Nanobody Side Chains at the Surface of a Phosphopantetheinyl Transferase

A surface that mixes hydrocarbon with charge poses a chemical problem: a binder must cover the oily groups without stranding the charged ones away from water. The target here, a 4'-phosphopantetheinyl transferase family protein from an unclassified Streptomyces, presented such a surface on its helices and loops. All structures and binding effects below were computed, not measured in a laboratory.

Target sequence: MGVDLERVRPMDVSSLAPGVLSAGERRHLGEVPPEFRPAEFLRCWTRKEAVVKASGIGIEAELGAIDVTPGQDCAEVNHKVPGCEFGSWSVTDLPARADLISAIAVPARS

Starting nanobody: QVQLVESGGGLVQVGGSLRLSCVVSGSIPSIIYIGWYRQAPGKRREMVADITFLDRANYAGSVKGRFTISRDNAKKTSYLQMNNVKPEDTGVYYCRLKSSGSYWGQGTQVTVSS

Modelled complex:
């Protein structure tokens, strides 16, 4: 199980996105109105961090290869690391205050 | 060109302290993570600490409570404060940076002696 929680804040999404998002996620973000893009970016970030924490790979993870389907309430994520029993994760956003974004990743059924 | 230059390594007595620095130079997009890894002879390189663009620090269990990672955004520098060092902390310490790409420093030697 992995959990991540982040406060919504201003950020340079365009410079961060290439290191964090998949190509599909970047296209999705471009369809979101500009005022909501920081929150959508953090939604992707927290989902990916929850998966990375659950798998134990840390900073070595290739974040752009972890597609977390930001347009949906729940994502099924494939992320297999050496030595980890699980290669698939169910990722859900958790309820939080309006200024917080949170996600949990648990092993998905094979 | 992006370069990472570690400094501050050297000989330190058991129970002592040492501060490592990693300076990032060159033209680079926003930094996602910056962190420290270490490798002792004959062992795998292991994560020691990292810090995200949101200033969230993560530590290996073996160093938690003894080491502190920080960063200075203006200087594009990461610091690793090593306190209460132990013989098992001996190794080459590498700075690692994740942005749109991933970059490593050449490493700095830390040797803990009694």
């Amino acid at each position: 199980m992995g959990v991540d929680l982040e406060r919504v804040r201003p950020m340079d999404v365009s410079s961060l996105a290439p290191g964090v998002l998949s190509a599909g996620e970047r296209r999705h973000l471009g369809e979101v109105p500009p005022e909501f893009r920081p929150a959508e970016f953090l939604r992707c970030w927290t989902r990916k961090e929850a998966v990375v924490k659950a798998s134990g790979i840390g900073i070595e993870a290739e974040l752009g290869a972890i597609d977390v389907t930001p347009g949906q309430d729940c994502a099924e994520v494939n992320h297999k690391v050496p030595g980890c029993e699980f290669g698939s994760w169910s990722v859900t956003d958790l309820p939080a205050r309006a200024d917080l974004i949170s996600a949990i990743a648990v092993p998905a059924r094979s | 060109q992006v370069q990472l230059v570690e400094s501050g390594g050297g000989l330190v007595q058991v129970g002592g302290s040492l501060r490592l620095s990693c300076v990032v130079s060159g033209s680079i997009p926003s930094i996602i993570y910056i962190g420290w890894y270490r490798q002792a002879p004959g062992k795998r390189r292991e994560m020691v600490a990292d810090i995200t663009f949101l200033d969230r620090a993560n530590y290996a269990g073996s160093v938690k409570g003894r080491f502190t990672i920080s960063r200075d955004n203006a200087k594009k520098t990461s610091y690793l404060q090593m306190n209460n060092v132990k013989p098992e902390d001996t190794g080459v310490y590498y700075c690692r940076l994740k942005s749109s790409g991933s970059y490593w420093g050449q490493g700095t030697q830390v040797t803990v002696s009694s």

Residues are numbered sequentially along each chain, not by an antibody convention. Replaced residues always belong to the binder, and the residues they touch belong to the target. Each design was built on the best design so far, initially the starting nanobody.

1. Ser30Thr/Arg56Val/Ser100Asp altered all three binding loops. Ser30 had hydrogen-bonded to Ser15 and lain against Leu16, Arg56 had bound the Leu5 backbone and formed a salt bridge with Glu6, and Ser100 had grazed Pro18 and Gly19. Predicted binding was indistinguishable from the start, and the design was set aside. Thr30, also a hydroxyl residue, kept serine's contacts. Val56 lost the salt bridge, suggesting that it was dispensable.

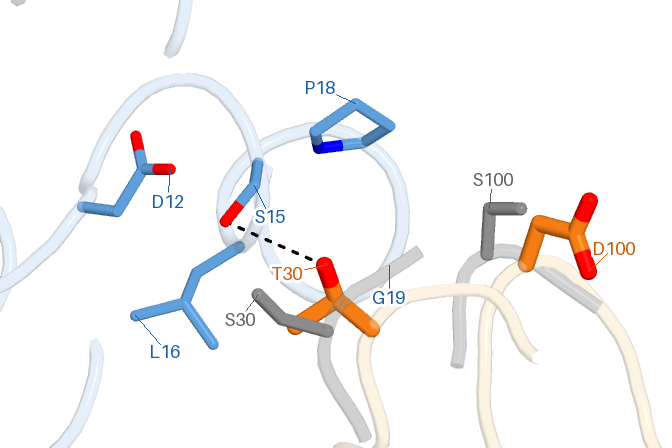
Ser30Thr/Ser100Asp near target Ser15, Leu16 and Pro18, with old side chains gray, new ones orange and target residues blue. Throughout, dashed lines are the polar contacts of just the one model drawn; the discussion ignores those that don't recur across predictions.

2. Tyr33Met/Phe53Leu/Ser100Pro replaced two aromatic residues and a peripheral serine. Tyr33 had touched Trp45 and Ile59 and hydrogen-bonded to Glu49, while Phe53 had met Leu16, Phe41 and Trp45. Predicted engagement fell sharply, and the design was dropped. No reliable complex emerged. Methionine cannot supply tyrosine's hydroxyl, one possible cause among three changes.

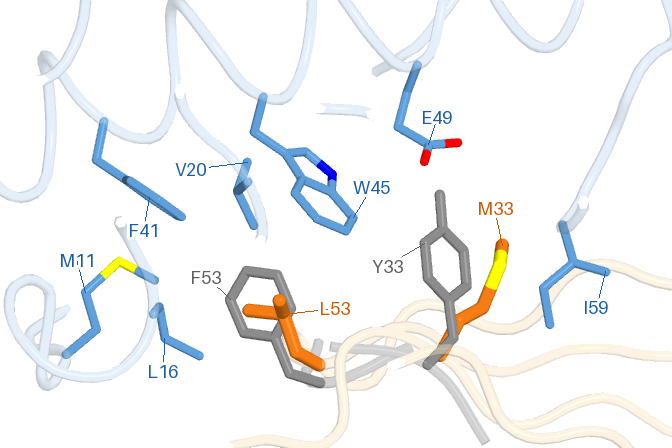
Phe53Leu/Tyr33Met near target Phe41, Trp45 and Glu49.

3. In Ile31Leu/Arg56Ser/Lys98Arg, Ile31 had brushed Leu16, Arg56 had paired with Glu6, and Lys98 had lain along Ile59 and paired with Glu62. With these replacements in place, the target was predicted to be engaged less well, and they were discarded. The binding arrangement was too uncertain to reveal why.

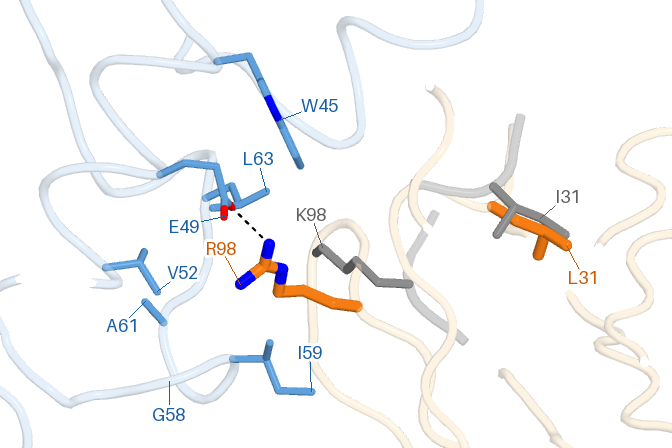
Lys98Arg/Ile31Leu with target Trp45, Ile59 and Ala61.

4. Thr52Ser/Arg56Ser shortened a residue resting on Trp45 and removed the arginine that bound Leu5 and Glu6. The modelled binder held the target about as firmly as before, so the starting design remained the best. Ser52 still reached Trp45, while Ser56 only skimmed Asp4 and Glu6. Again the salt bridge seemed expendable, perhaps because water competes well for exposed charges.

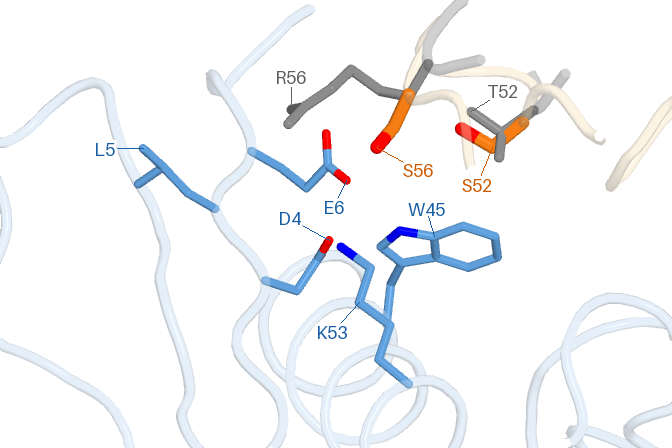
Arg56Ser/Thr52Ser near target Leu5, Glu6 and Trp45.

5. Arg56Pro/Arg96Lys/Ser100Ala changed the same arginine and two CDR3 residues, Arg96 at the fringe of Ile59 and Glu60, and Ser100 beside Pro18 and Gly19. The design was flagged as probably far looser and was abandoned. It yielded no dependable complex. Since valine and serine had been tolerated at position 56, proline's backbone restriction was a likelier culprit than the lost charge, though the other replacements may have contributed.

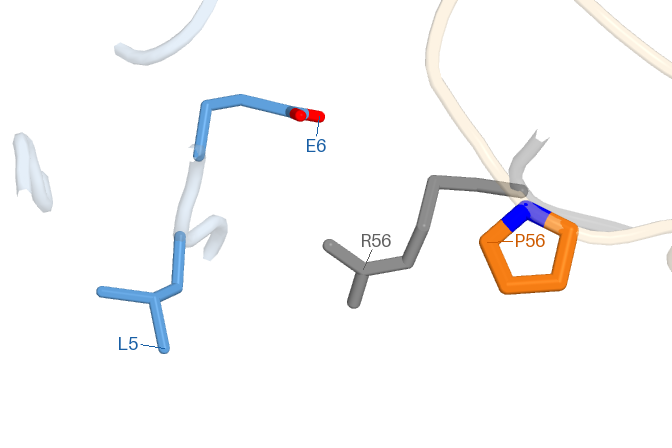
Arg56Pro beside target Leu5 and Glu6.

6. Ile32Val/Leu54Glu/Arg96Asn altered two hydrophobic contacts and the lightly engaged Arg96. Ile32 had touched Leu16, Val20 and Trp45, and Leu54 had touched Glu6, Arg9 and Trp45. Computed engagement was greatly reduced, and nothing was kept. No convincing placement was found. Valine may have underfilled the hydrophobic patch, or glutamate may have been repelled by target Glu6.

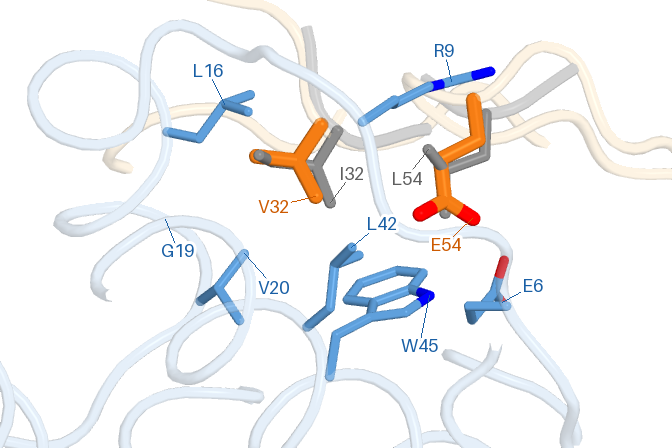
Ile32Val/Leu54Glu among target Glu6, Leu16, Val20 and Trp45.

7. In Pro29Asp/Leu54Met/Arg56Ser, Pro29 had lacked a lasting contact, Leu54 had rested on Glu6, Arg9 and Trp45, and Arg56 had bound Leu5 and Glu6. The target was predicted to be engaged better, and this became the best design so far. Met54 kept leucine's partners and added Leu42, while Asp29 and Ser56 made only glancing contacts. Binder Ser30 and Phe53 gained backbone hydrogen bonds to target Ser15 and Arg9, respectively. Methionine's longer, flexible chain plausibly helped, although its effect was not isolated.

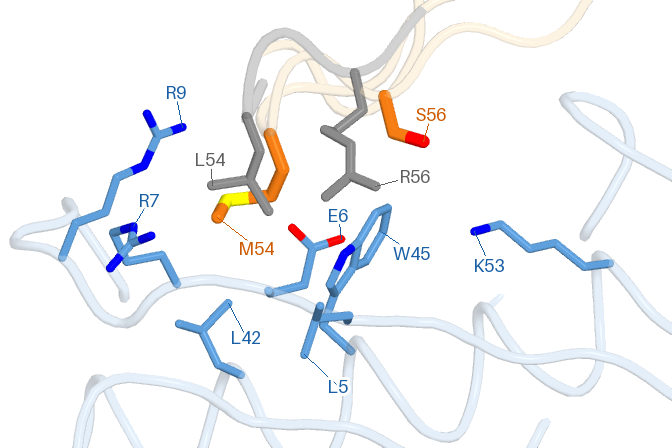
Leu54Met/Arg56Ser near target Glu6, Arg9, Leu42 and Trp45.

8. Ile28Phe/Ser30Ala/Met54Leu changed a residue with no regular partner, the serine bonded to Ser15, and the methionine reaching Leu42. The binder was predicted to hold the target just as firmly, and design 7 was retained. Ala30 lost the hydrogen bonds but still touched Ser15 and Leu16, and Leu54 no longer reached Leu42. These losses were either small or offset.

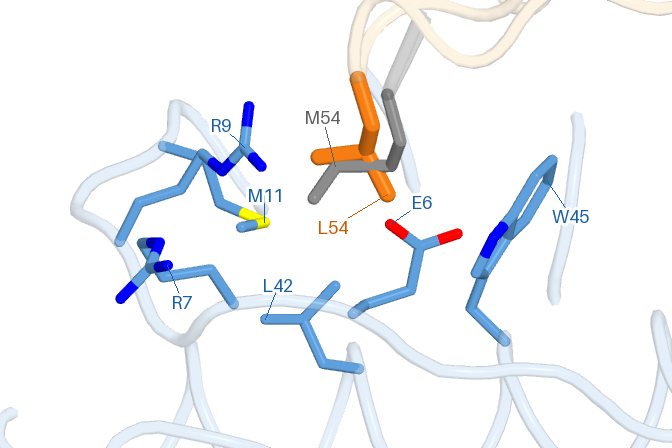
Met54Leu near target Arg9, Leu42 and Trp45.

9. In Ile32Thr/Gly35Arg/Arg96Phe, Ile32 had covered Leu16, Gly19, Val20 and Trp45, Gly35 had bordered Ile59, and Arg96 had by then come to touch Ile59 and pair with Glu60. The prediction flagged much looser binding, and the design was rejected. No trustworthy complex formed. A hydroxyl in the oily patch, crowding at position 35 or the lost salt bridge could each have been responsible.

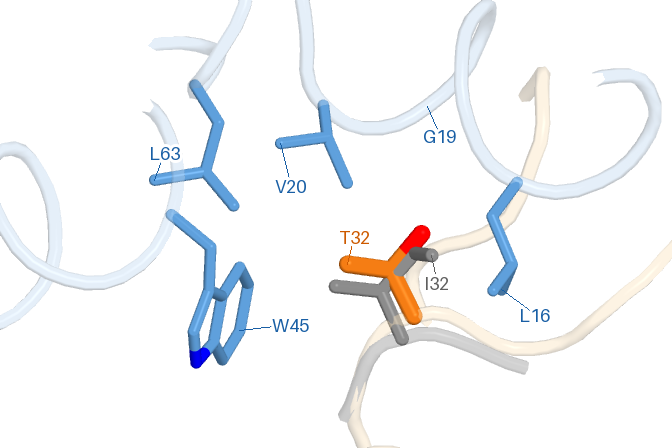
Ile32Thr among target Leu16, Val20 and Trp45.

10. Ile28Phe/Ser30Ala/Thr52Ser revisited the uninvolved Ile28, the Ser30 bonded to Ser15, and the Thr52 resting on Trp45. Predicted engagement improved, and all three replacements were carried forward. Phe28 found no partner, Ala30 and Ser52 kept their packing, and binder Asp55 gained a salt bridge to target Arg9. Comparison with design 8 suggested a benefit from keeping Met54, introducing Ser52, or both.

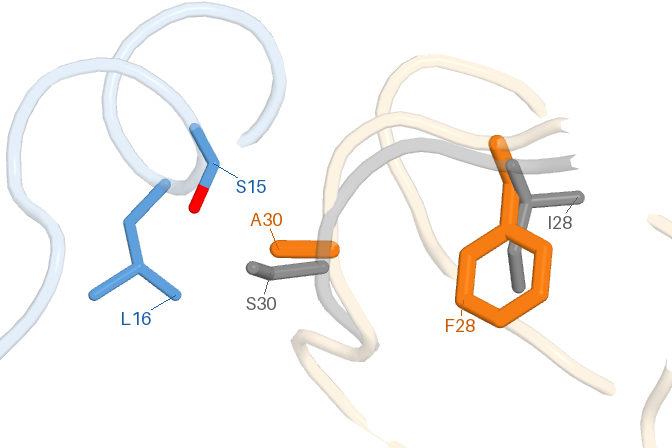
Ser30Ala/Ile28Phe near target Ser15 and Leu16.

11. In Phe53Val/Ala57Thr, Phe53 had contacted Leu16, Phe41 and Trp45 and bonded to Arg9 through its backbone, whereas Ala57 had no steady partner. With this pair in place, the modelled target was engaged better, giving a new best design so far. Val53 kept only Leu16 and Trp45, and Thr57 remained uninvolved. Binder Asp50 gained a hydrogen bond to the target's Ile59 backbone, while binder Tyr33 moved off Trp45. The smaller valine may have let the binder settle differently, but the contacts did not clearly explain the gain.

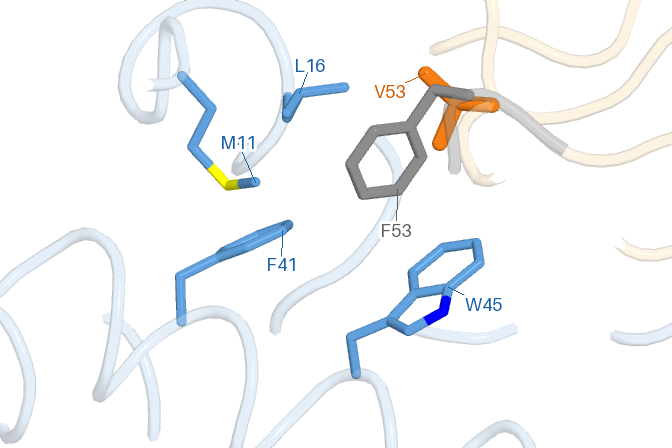
Phe53Val near target Leu16, Phe41 and Trp45.

12. Ile34Thr/Ser99Gly replaced residues that only grazed Ile59 and Gly19, respectively. The binder was predicted to hold the target less firmly, and design 11 stood. Both slight contacts persisted, but binder Ser100 lost its packing on target Pro18. The cost may have been indirect, through a more flexible CDR3 or weaker support beneath CDR1.

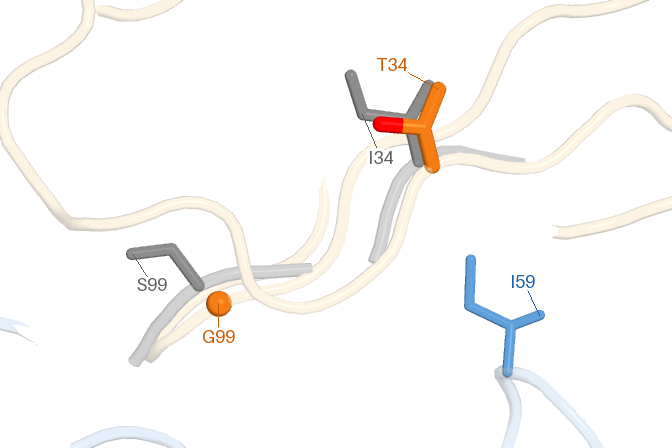
Ile34Thr/Ser99Gly with target Ile59.

13. Met54Glu/Ser56Glu introduced two acids. Met54 had lain against Glu6, Met11, Leu42 and Trp45, and Ser56 had brushed Glu49 and Lys53. The pair was flagged as probably far looser and was not kept. Glu54 and Glu56 formed salt bridges with Arg9 and Lys53, respectively, but both approached Glu6, and Glu56 also neared Asp4. Repulsion and the lost packing on Met11 and Leu42 apparently outweighed the new ion pairs.

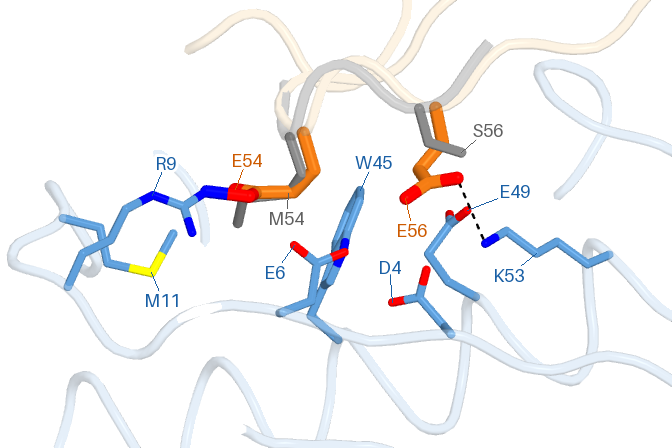
Met54Glu/Ser56Glu among target Asp4, Glu6, Arg9 and Lys53.

14. Met54Leu/Ser56Thr changed the same two residues, the methionine spanning Met11 and Leu42 and the serine near Lys53. Computed engagement dropped steeply, and the design was discarded. Leu54 exchanged Met11 for Arg9, and Thr56 hydrogen-bonded to Glu6. Farther away, binder Asp50 and Lys98 lost contacts with target Ile59, and binder Ala30 left target Leu16. Leucine had been tolerated earlier, so this combination may have shifted the whole binder unfavorably.

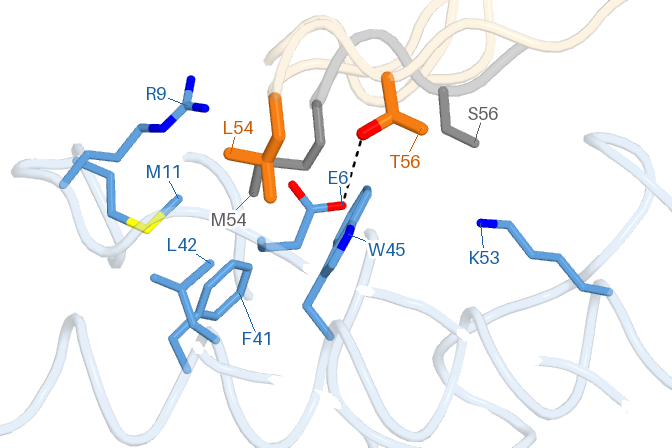
Met54Leu/Ser56Thr near target Glu6, Met11, Leu42 and Trp45.

15. In Tyr33Gln/Asp50Leu, both original residues had packed on Ile59. Tyr33 had also touched Leu63 and hydrogen-bonded to Glu49, and Asp50 had bonded to the Ile59 backbone. The target was predicted to be engaged far worse, and the pair was rejected. Gln33 made no lasting contact, Leu50 packed without a hydrogen bond, and binder Tyr37, Arg96 and Lys98 all lost their packing on Ile59. The two original residues had probably helped to seat that target loop.

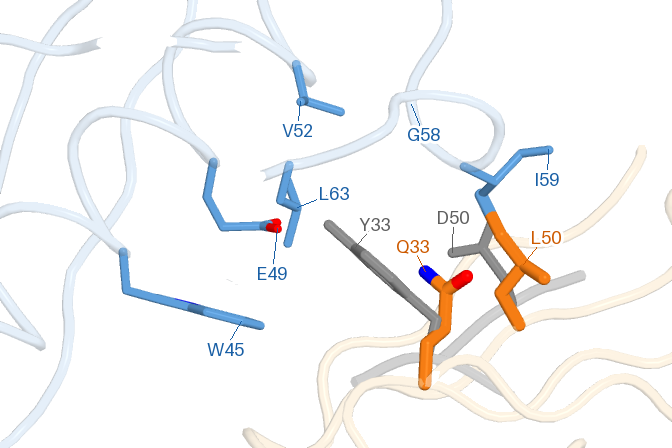
Tyr33Gln/Asp50Leu around target Glu49, Ile59 and Leu63.

16. In Asp29Asn/Asn58Arg/Ser99Pro, Asp29 had rested on Pro18, while Asn58 and Ser99 had skimmed Gly58 and Gly19, respectively. The modelled binder held the target much less firmly, and design 11 was retained. All three new residues made only slight contacts. Binder Lys98 gained contacts with target Glu60, but binder Tyr37 lost both Ile59 and Glu60. Proline may have reshaped CDR3, though no single cause was established.

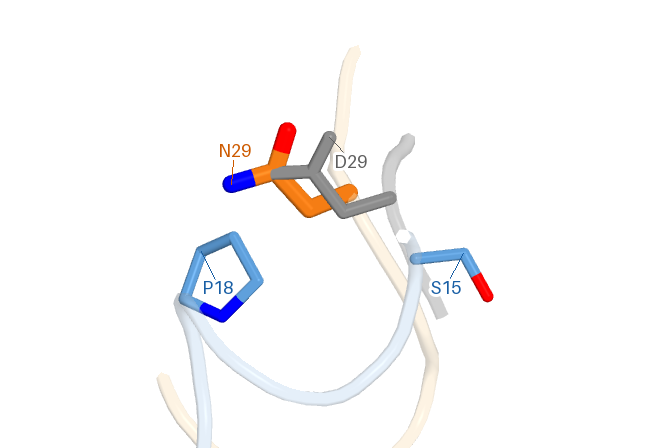
Asp29Asn beside target Ser15 and Pro18.

17. Asp29Pro/Ala30Ser/Met54Leu restored three starting residues. Asp29 had touched Pro18, Ala30 had touched Ser15 and Leu16, and Met54 had spanned Glu6, Met11, Leu42 and Trp45. Binding was flagged as probably far weaker, and the design was dropped. No credible complex emerged, suggesting that residues acceptable at the start no longer suited their altered surroundings.

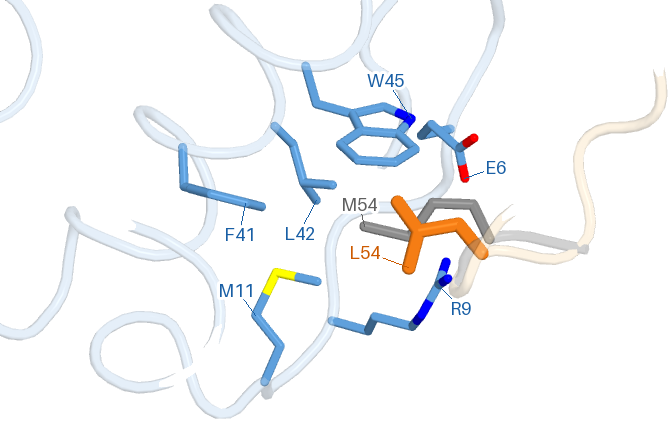
Met54Leu near target Met11, Leu42 and Trp45.

The best design overall was design 11, carrying Ile28Phe/Pro29Asp/Ser30Ala/Thr52Ser/Phe53Val/Leu54Met/Arg56Ser/Ala57Thr. Its predicted binding was far better than that of the starting nanobody, although the modelled interface was only moderately certain.

Final nanobody: QVQLVESGGGLVQVGGSLRLSCVVSGSFDAIIYIGWYRQAPGKRREMVADISVMDSTNYAGSVKGRFTISRDNAKKTSYLQMNNVKPEDTGVYYCRLKSSGSYWGQGTQVTVSS

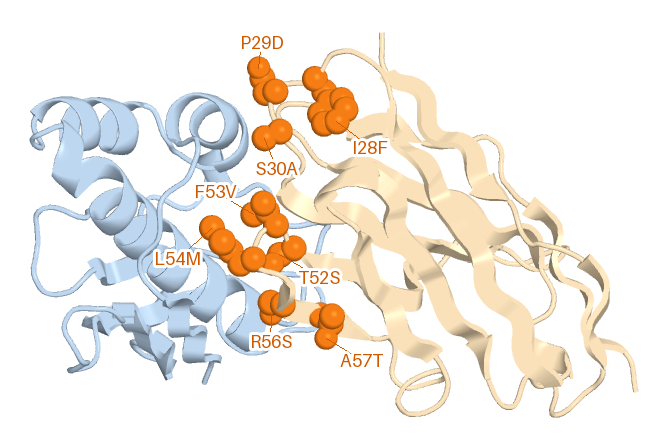
The final complex, with the target pale blue, the binder pale orange and side chains that differ from the start as orange spheres.

The predictions favored hydrophobic cover over target Leu16, Val20, Leu42 and Trp45, supplied by binder Ile32, a compact Val53 and a flexible Met54. Small residues sufficed at binder positions 30, 52 and 56, with Asp29 beside target Pro18. Around target Ile59, they favored side chains that combine packing with polar bonding: binder Tyr33 to target Glu49, Tyr37 to Glu60, Asp50 to the Ile59 backbone, and Lys98 to Glu62, with binder Arg96 packed alongside.

Most replacements were tested in groups, so the cautions are inferences. The predictions disfavored designs that put acids near target Asp4 and Glu6, shortened Ile32, replaced Tyr33 or Arg96, or introduced proline at binder positions 56, 99 or 100. A new polar bond at the rim did not rescue designs that gave up packing on the hydrophobic patch or around target Ile59.